# Side-chain changes in a minibinder against ParA

The starting design is a 71-residue minibinder that lays a strand and a helix against the chromosome partitioning protein ParA from Hyphomicrobiales. All structures and binding effects described here are computed; none are measured.

Target sequence: MIGFPKFGGGGNGSAPRTRVLALANQKGGVGKTTTAINLGTALAAVGERVLIIDLDPQGNASTGVGAEDRTVSTFEVMSGTGTLKDARFQTTVPGLTISPATIDLMAFERETGMASGRHYRLRDAIAAMTAAEDPEERTTYVLIDCRRA

Starting design: MKERATMRADFEIEGLNSIKITMYDGDGKLKESIRIRSLEKDDREMIKFLADILKDFYEEQGIEVSTVEDE

A model of the two together, with the target as the first chain:
């Protein structure tokens, strides 16, 4: 698309807007947080660039996609000692990446009663990542895989 | 007695920015219920798109899908 100005928010041909979704288990599904992987895979298959942020200290989604290197993980992002760019692990599915979880996320479970603070930490990290990405390769979907609603 | 071996996924669009997905096994027992919510207050077109993408994905795996219409 060339030569056409954008008005009112740039819905086509401008810098892509990263869509952020929260996924929360409501009932059942012990040890099963595969919906984020399924949705991310389905989105990647149609050309979207997807990041899963795994917030479950058990890390089932991270293990499910084979995220072996967790030296920089969601814990470091939430702590302010790492970035999503550094935590981001490329899965075997083209277009699907993950910020993996580690057991260290247990430290934030007491803070879940103050969910608004967790919300801001992730929002800021996502904004920093997308601002730094090349527009042609910018992440289009972020799926936050929460352990609980 | 012949049992249904097909899993089922029920999709329910809730409000303007959320979808609930409930999975049942072939015996009709609840396996999982999960809610997907956009952080935007009104994101109906995106939520519908996500629902359609995931329904197609599940159907390709032999999972039976159904939709509960939003009000």
């Amino acid at each position: 698309m060339i030569g056409f100005p954008k008005f009112g928010g740039g819905g086509n041909g401008s810098a892509p807007r990263t869509r952020v979704l929260a996924l929360a288990n409501q009932k059942g599904g012990v040890g099963k947080t595969t919906t984020a992987i399924n949705l991310g895979t389905a989105l990647a298959a149609v050309g979207e660039r997807v990041l899963i942020i795994d917030l479950d200290p058990q890390g089932n989604a991270s293990t499910g996609v084979g995220a072996e290197d967790r030296t920089v993980s969601t814990f470091e992002v939430m702590s302010g000692t790492g970035t999503l760019k550094d935590a981001r692990f490329q899965t075997t599915v083209p277009g699907l990446t993950i910020s993996p979880a580690t057991i260290d996320l247990m430290a934030f479970e007491r803070e879940t009663g103050m969910a608004s603070g967790r919300h801001y930490r992730l929002r800021d990290a996502i904004a920093a990542m997308t601002a730094a990405e090349d527009p042609e390769e910018r992440t289009t979907y972020v799926l936050i895989d929460c352990r609980r609603a | 007695m012949k049992e249904r071996a097909t899993m089922r996924a029920d999709f329910e669009i809730e409000g303007l920015n959320s979808i609930k997905i409930t999975m049942y096994d072939g015996d009709g027992k609840l396996k999982e219920s999960i809610r997907i919510r956009s952080l935007e207050k009104d994101d109906r077109e995106m939520i519908k798109f996500l629902a359609d993408i995931l329904k197609d994905f599940y159907e390709e795996q032999g999972i039976e899908v159904s939709t509960v219409e939003d009000e």

Target residues are always labelled as such; all others are the binder's. The third strand and following loop, from K31 to L39, form backbone hydrogen bonds along target V20 to G29. E32 hydrogen-bonds to target T35, and D43 forms a salt bridge with target R19. The helix presents M46, F49, L50, I53, L54, F57 and Y58 to a largely nonpolar surface comprising target L21, target Y141 and the target helix from N38 to V46.

Each variant is built on, and compared with, the incumbent, the best design so far.

## 1. I36V+K41M

Relative to the starting design, I36V+K41M is predicted to favor complex formation. V36, one carbon smaller than isoleucine and equally suited to a strand, still rests against target L21 and L23. Loop position 41 makes no lasting contact before or after, while E32 gains a hydrogen bond to the backbone of target T35. Neither change can be credited alone, and both are carried forward.

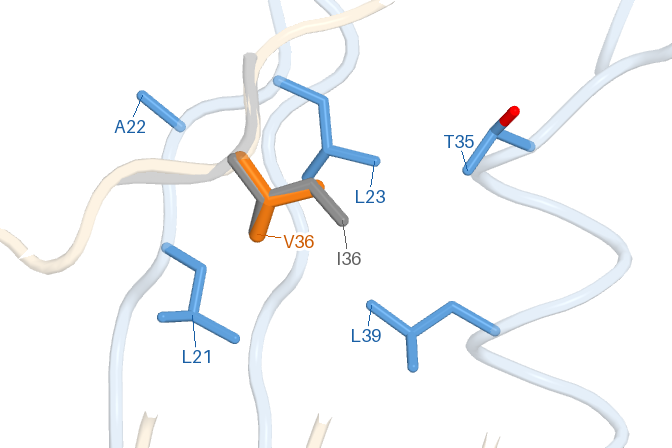
I36V near target L21, L23 and L39, with the old side chain gray, the new one orange and target residues blue. The close-ups each come from a single predicted structure, whose polar contacts are dashed; the description keeps to bonds found in a majority of the models.

## 2. K31P+E32G

K31P+E32G leaves the binder's predicted hold looser than the incumbent's. Glycine gives up the hydrogen bonds from E32 to target T35 and to the target backbone at T33 and T35. Position 31 only grazes the target either way. Proline and glycine both tend to destabilize strands, which may contribute.

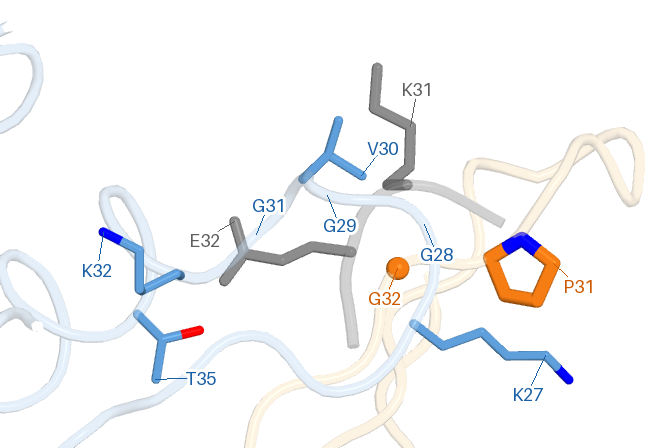
K31P and E32G beside target K27 through K32 and target T35.

## 3. E45R+L54Y

The E45R+L54Y variant is computed to bind far more weakly than the incumbent. Position 45 stays off the interface. Y54 keeps leucine's contacts with target N38 and L39 and reaches target T35, but I34 parts from target L23 and I53 from target L43. The larger ring may wedge the surfaces apart.

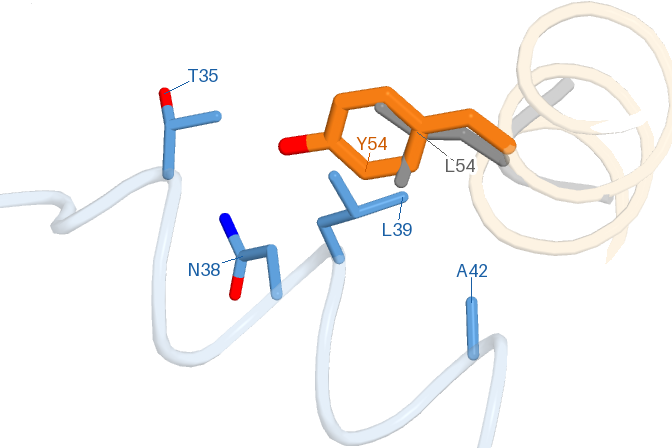
L54Y among target T35, N38, L39 and A42.

## 4. S38K+E40A

After S38K+E40A, the modelled binder holds on far more loosely than the incumbent does. K38, like serine, only brushes target V20 and L21, and A40 comes into marginal contact with target V20. M46 loses target Y141, while binder L39 gains target A22. These small shifts do not explain so large a loss.

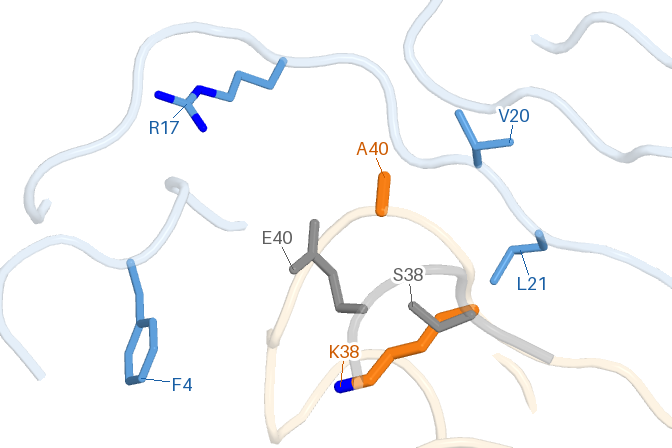
S38K and E40A near target F4, R17, V20 and L21.

## 5. E32K+I53F

E32K+I53F is expected to leave the binder far less able to bind. The variant cannot be placed reliably, so its contacts are unknown. Lysine reverses the charge of a side chain that accepted hydrogen bonds around target T35, and phenylalanine adds bulk where I53 met target A42, L43 and V46. Either could be responsible.

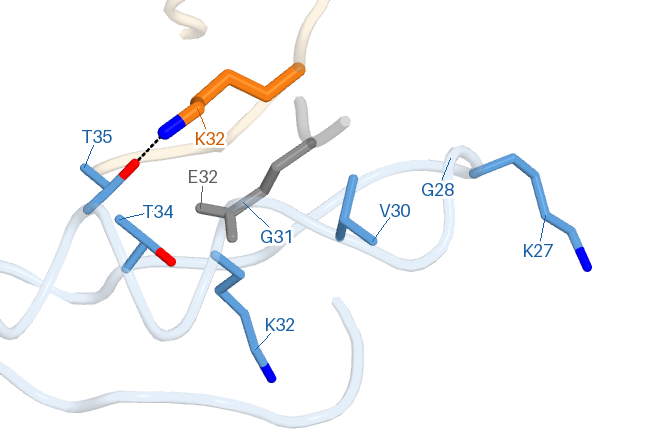
E32K with target K27, G31, T34 and T35.

## 6. D42N+F57A

Relative to the incumbent, D42N+F57A is predicted to strongly disfavor complex formation. F57 covers target N38, T41 and A42, whereas alanine scarcely reaches the last of these. Y58 and Q61 gain hydrogen bonds, but E32 loses its bonds to target T35. Since position 42 stays off the interface, the missing ring is the likelier cause.

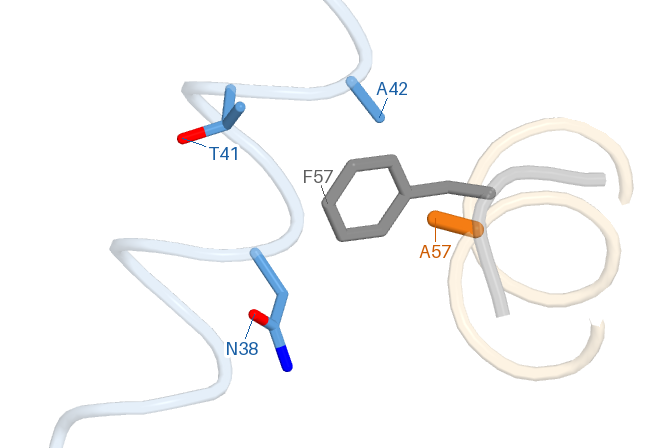
F57A opposite target N38, T41 and A42.

## 7. S38W+E45Y

S38W+E45Y leaves the computed hold much looser than the incumbent's. Unlike serine, tryptophan lies against target R19, L21 and Y141, the patch used by M46, which loses target Y141. Position 45 remains uninvolved. W38 may compete with the binder's own helix for space, so added contact need not be useful contact.

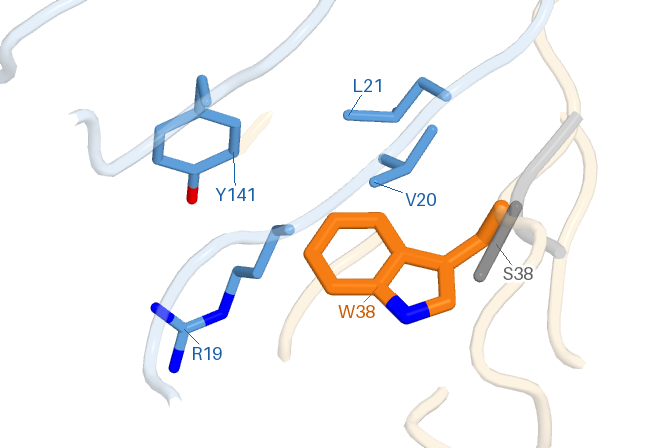
S38W beside target R19, V20, L21 and Y141.

## 8. D42M+L50Y

Against the incumbent, D42M+L50Y is predicted to bind much more weakly. Y50 keeps target L21 and Y141 and hydrogen-bonds to the latter, but loses leucine's contact with target L43. M42 newly meets target R19. The binder shifts, and E32 trades target T35 for target N25, G29 and G31. Tyrosine is plausibly too large or too polar for this site.

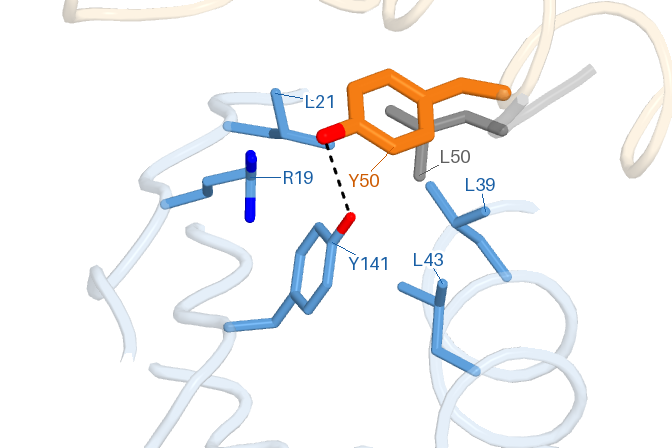
L50Y among target L21, L39, L43 and Y141.

## 9. S38K+F57K

After S38K+F57K, the binder is expected to hold on far more loosely than the incumbent does. No dependable structure of the complex emerges. A flexible, charged lysine is probably a poor substitute for the ring over target N38, T41 and A42. However, S38K also accompanied a large loss in variant 4, so the cause remains open.

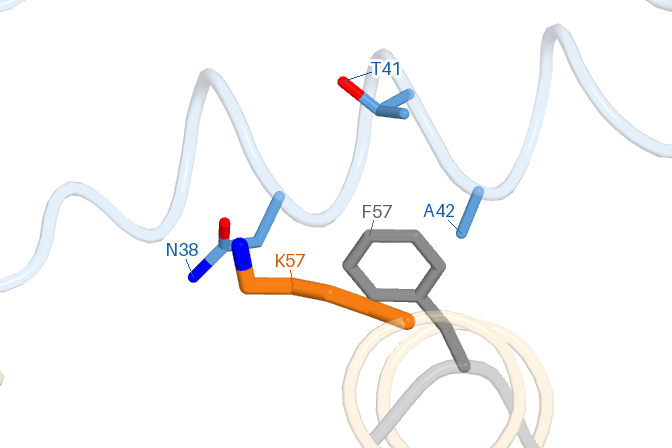
F57K, with the variant laid onto the earlier design's pose, near target N38, T41 and A42.

## 10. I34T+D43L

I34T+D43L is predicted to leave the binder much less able to bind. T34 keeps target L23 and T35, adding a hydrogen bond to the latter, but loses target A24. L43 cannot form the salt bridge to target R19, and the backbone bond between binder L39 and target V20 also disappears. This suggests that D43 helps anchor the loop, though a more polar residue at 34 may also be costly.

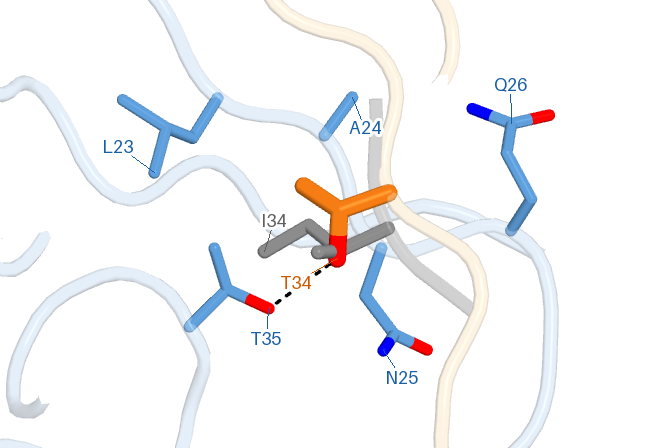
I34T beside target L23, A24 and T35.

## 11. M7K+E32S

Relative to the incumbent, M7K+E32S is computed to disfavor complex formation. Neither residue at position 7 engages the target. The short serine loses glutamate's hydrogen bonds and only skims the target loop around G29. I34 gains target G31 but loses target L23 and A24, and I53 loses target L43. The cost could reflect this repacking or an effect of K7 within the binder.

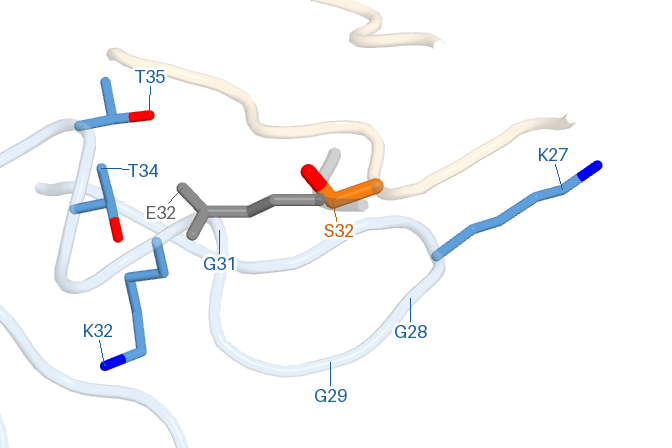
E32S near target K27, G29, G31 and T35.

## 12. E32S+F49Y

E32S+F49Y leaves the predicted hold about as it was. Serine again forfeits the bonds to target T33 and T35, while Y49 hydrogen-bonds to target E48, which phenylalanine only grazed. That bond may offset the loss, or E32S may cost little by itself. The incumbent is retained.

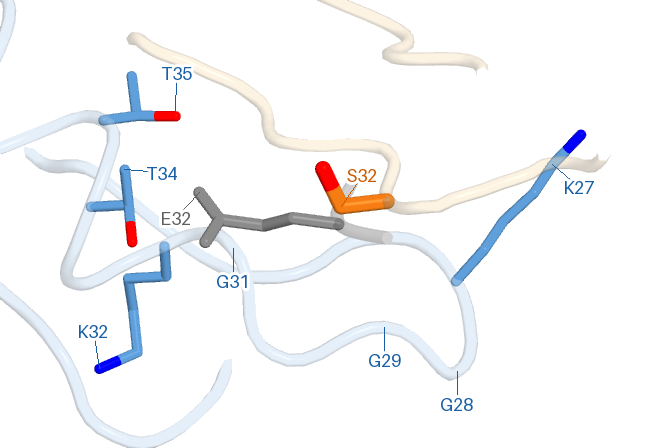
E32S with target G28, G31, T34 and T35.

## 13. F49V+L54M

The F49V+L54M variant and the incumbent are predicted to bind about equally. Valine gives up the light contacts of F49, and both M46 and L50 lose target Y141. Methionine preserves leucine's packing against target N38 and L39, so its flexible chain apparently fits where tyrosine may not. Neither change is kept.

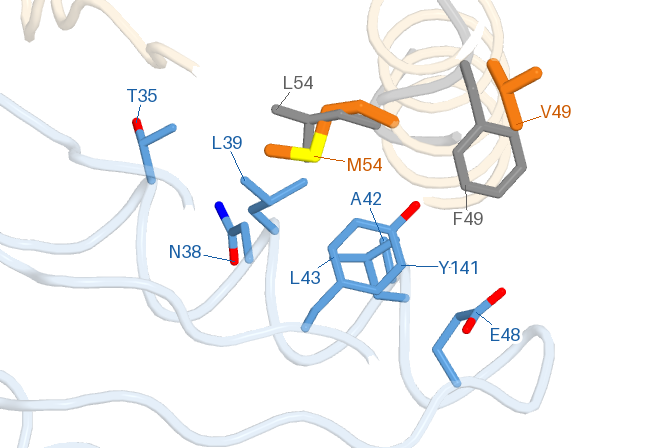
L54M and F49V facing target N38, L39, L43, E48 and Y141.

## 14. K31L+R35H

After K31L+R35H, the modelled binder holds on about as tightly as the incumbent does. Position 31 remains peripheral. Histidine reproduces arginine's backbone bond to target A24, as well as its hydrogen bond and packing with target Q26, suggesting that arginine itself is dispensable. The incumbent stays.

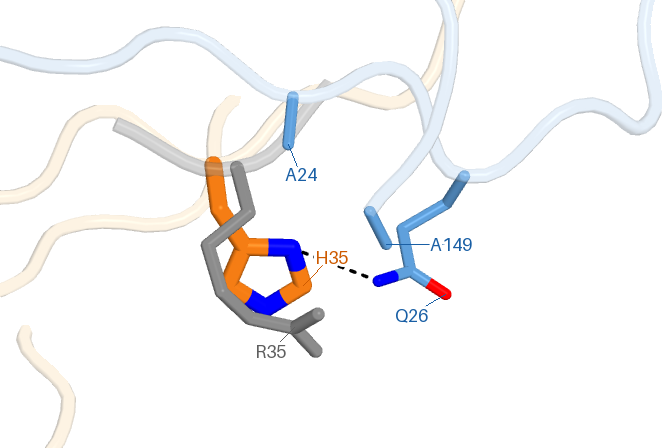
R35H beside target A24, Q26 and A149.

## 15. E32F+V36F

E32F+V36F is expected to leave the binder far less able to bind. F32 rests on target G31 without glutamate's hydrogen bonds. F36 keeps target L23 but exchanges target L21 for target T35 and L39. On the helix, F57 loses target T41 and Y58 its bond to target N38, perhaps because bulk on the strand displaces the helix.

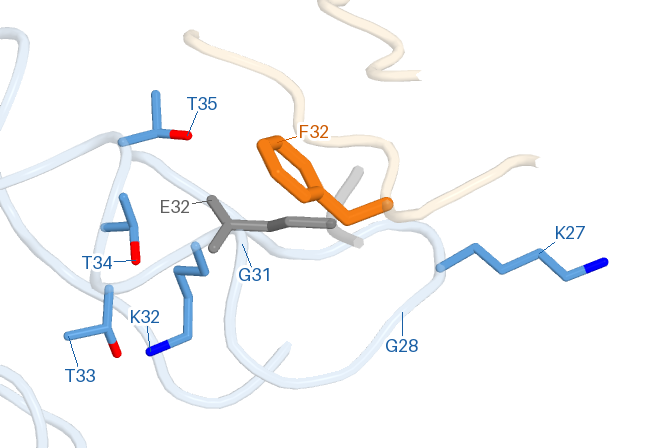
E32F near target G31, T33 and T35.

## 16. K20R+L39D

Relative to the incumbent, K20R+L39D is predicted to favor complex formation. On the second strand, R20 just reaches target Q26, which lysine did not. D39 keeps leucine's backbone bond and packing with target V20, while L50 loses target Y141. The contacts do not explain the gain, although aspartate might suit the positive charge of nearby target R17. Both changes are carried forward.

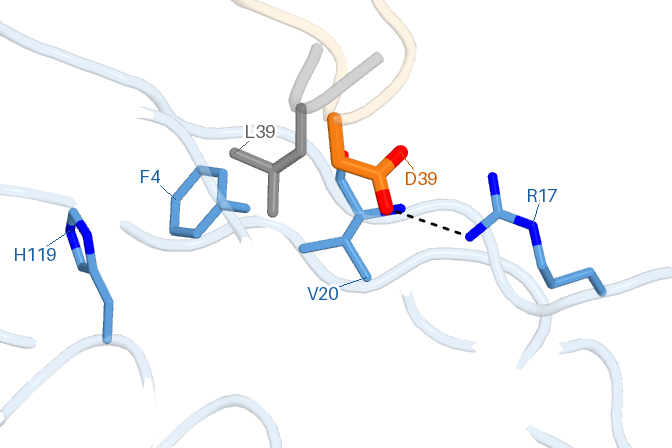
L39D among target F4, R17, V20 and H119.

## 17. D43Y+I53M

D43Y+I53M leaves the computed hold far looser than the new incumbent's. M53 keeps target A42 and L43 but loses target V46. Tyrosine abolishes the salt bridge to target R19 and, as in variant 10, position 39 loses its backbone bond to target V20. The repetition supports an anchoring role for D43, although it is never changed alone.

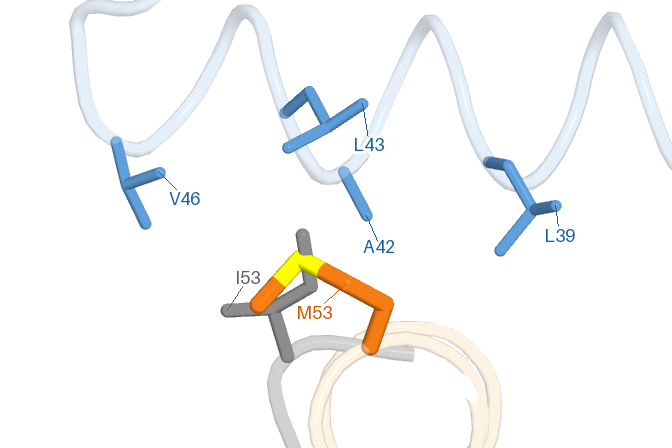
I53M opposite target L39, A42, L43 and V46.

## The final design and what the target favors

The best design is variant 16, carrying K20R+I36V+L39D+K41M. It is predicted to bind better than the starting design, and its interface is modelled with confidence.

Final design: MKERATMRADFEIEGLNSIRITMYDGDGKLKESIRVRSDEMDDREMIKFLADILKDFYEEQGIEVSTVEDE

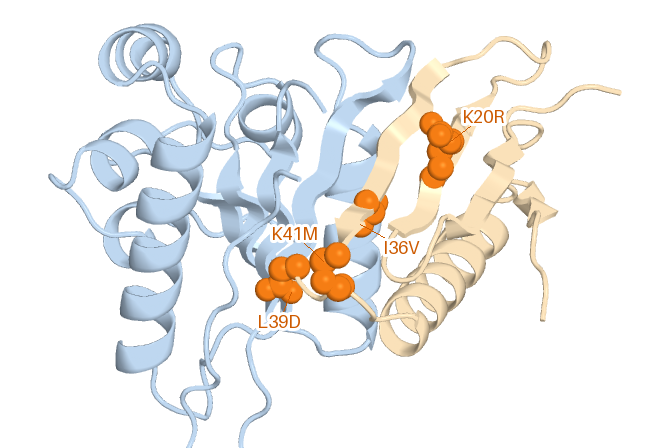
The final complex, with the target pale blue, the binder pale orange and side chains that differ from the start as orange spheres.

Because changes come in pairs, preferences at single positions are inferences. The predictions favor a strand paired with the target backbone, with compact, branched nonpolar residues at 34 and 36 against target L23 and its neighbors. On the helix they favor nonpolar M46, L50 and I53, leucine or methionine at 54, and an aromatic ring at 57 over target N38, T41 and A42.

Around this core they favor acidic residues. D43 pairs with target R19, and in the final loop, which includes D39, E40 pairs with target R17. Glutamate at 32 suits target T33 and T35, although serine is tolerated alongside F49Y. Position 49 accepts tyrosine or valine in the pairs tried, and K31L+R35H is neutral.

The predictions argue against aromatic bulk at 36, 50, 53 or 54, large residues at 38, proline with glycine at 31 and 32, and removal of either the D43 charge or the F57 ring.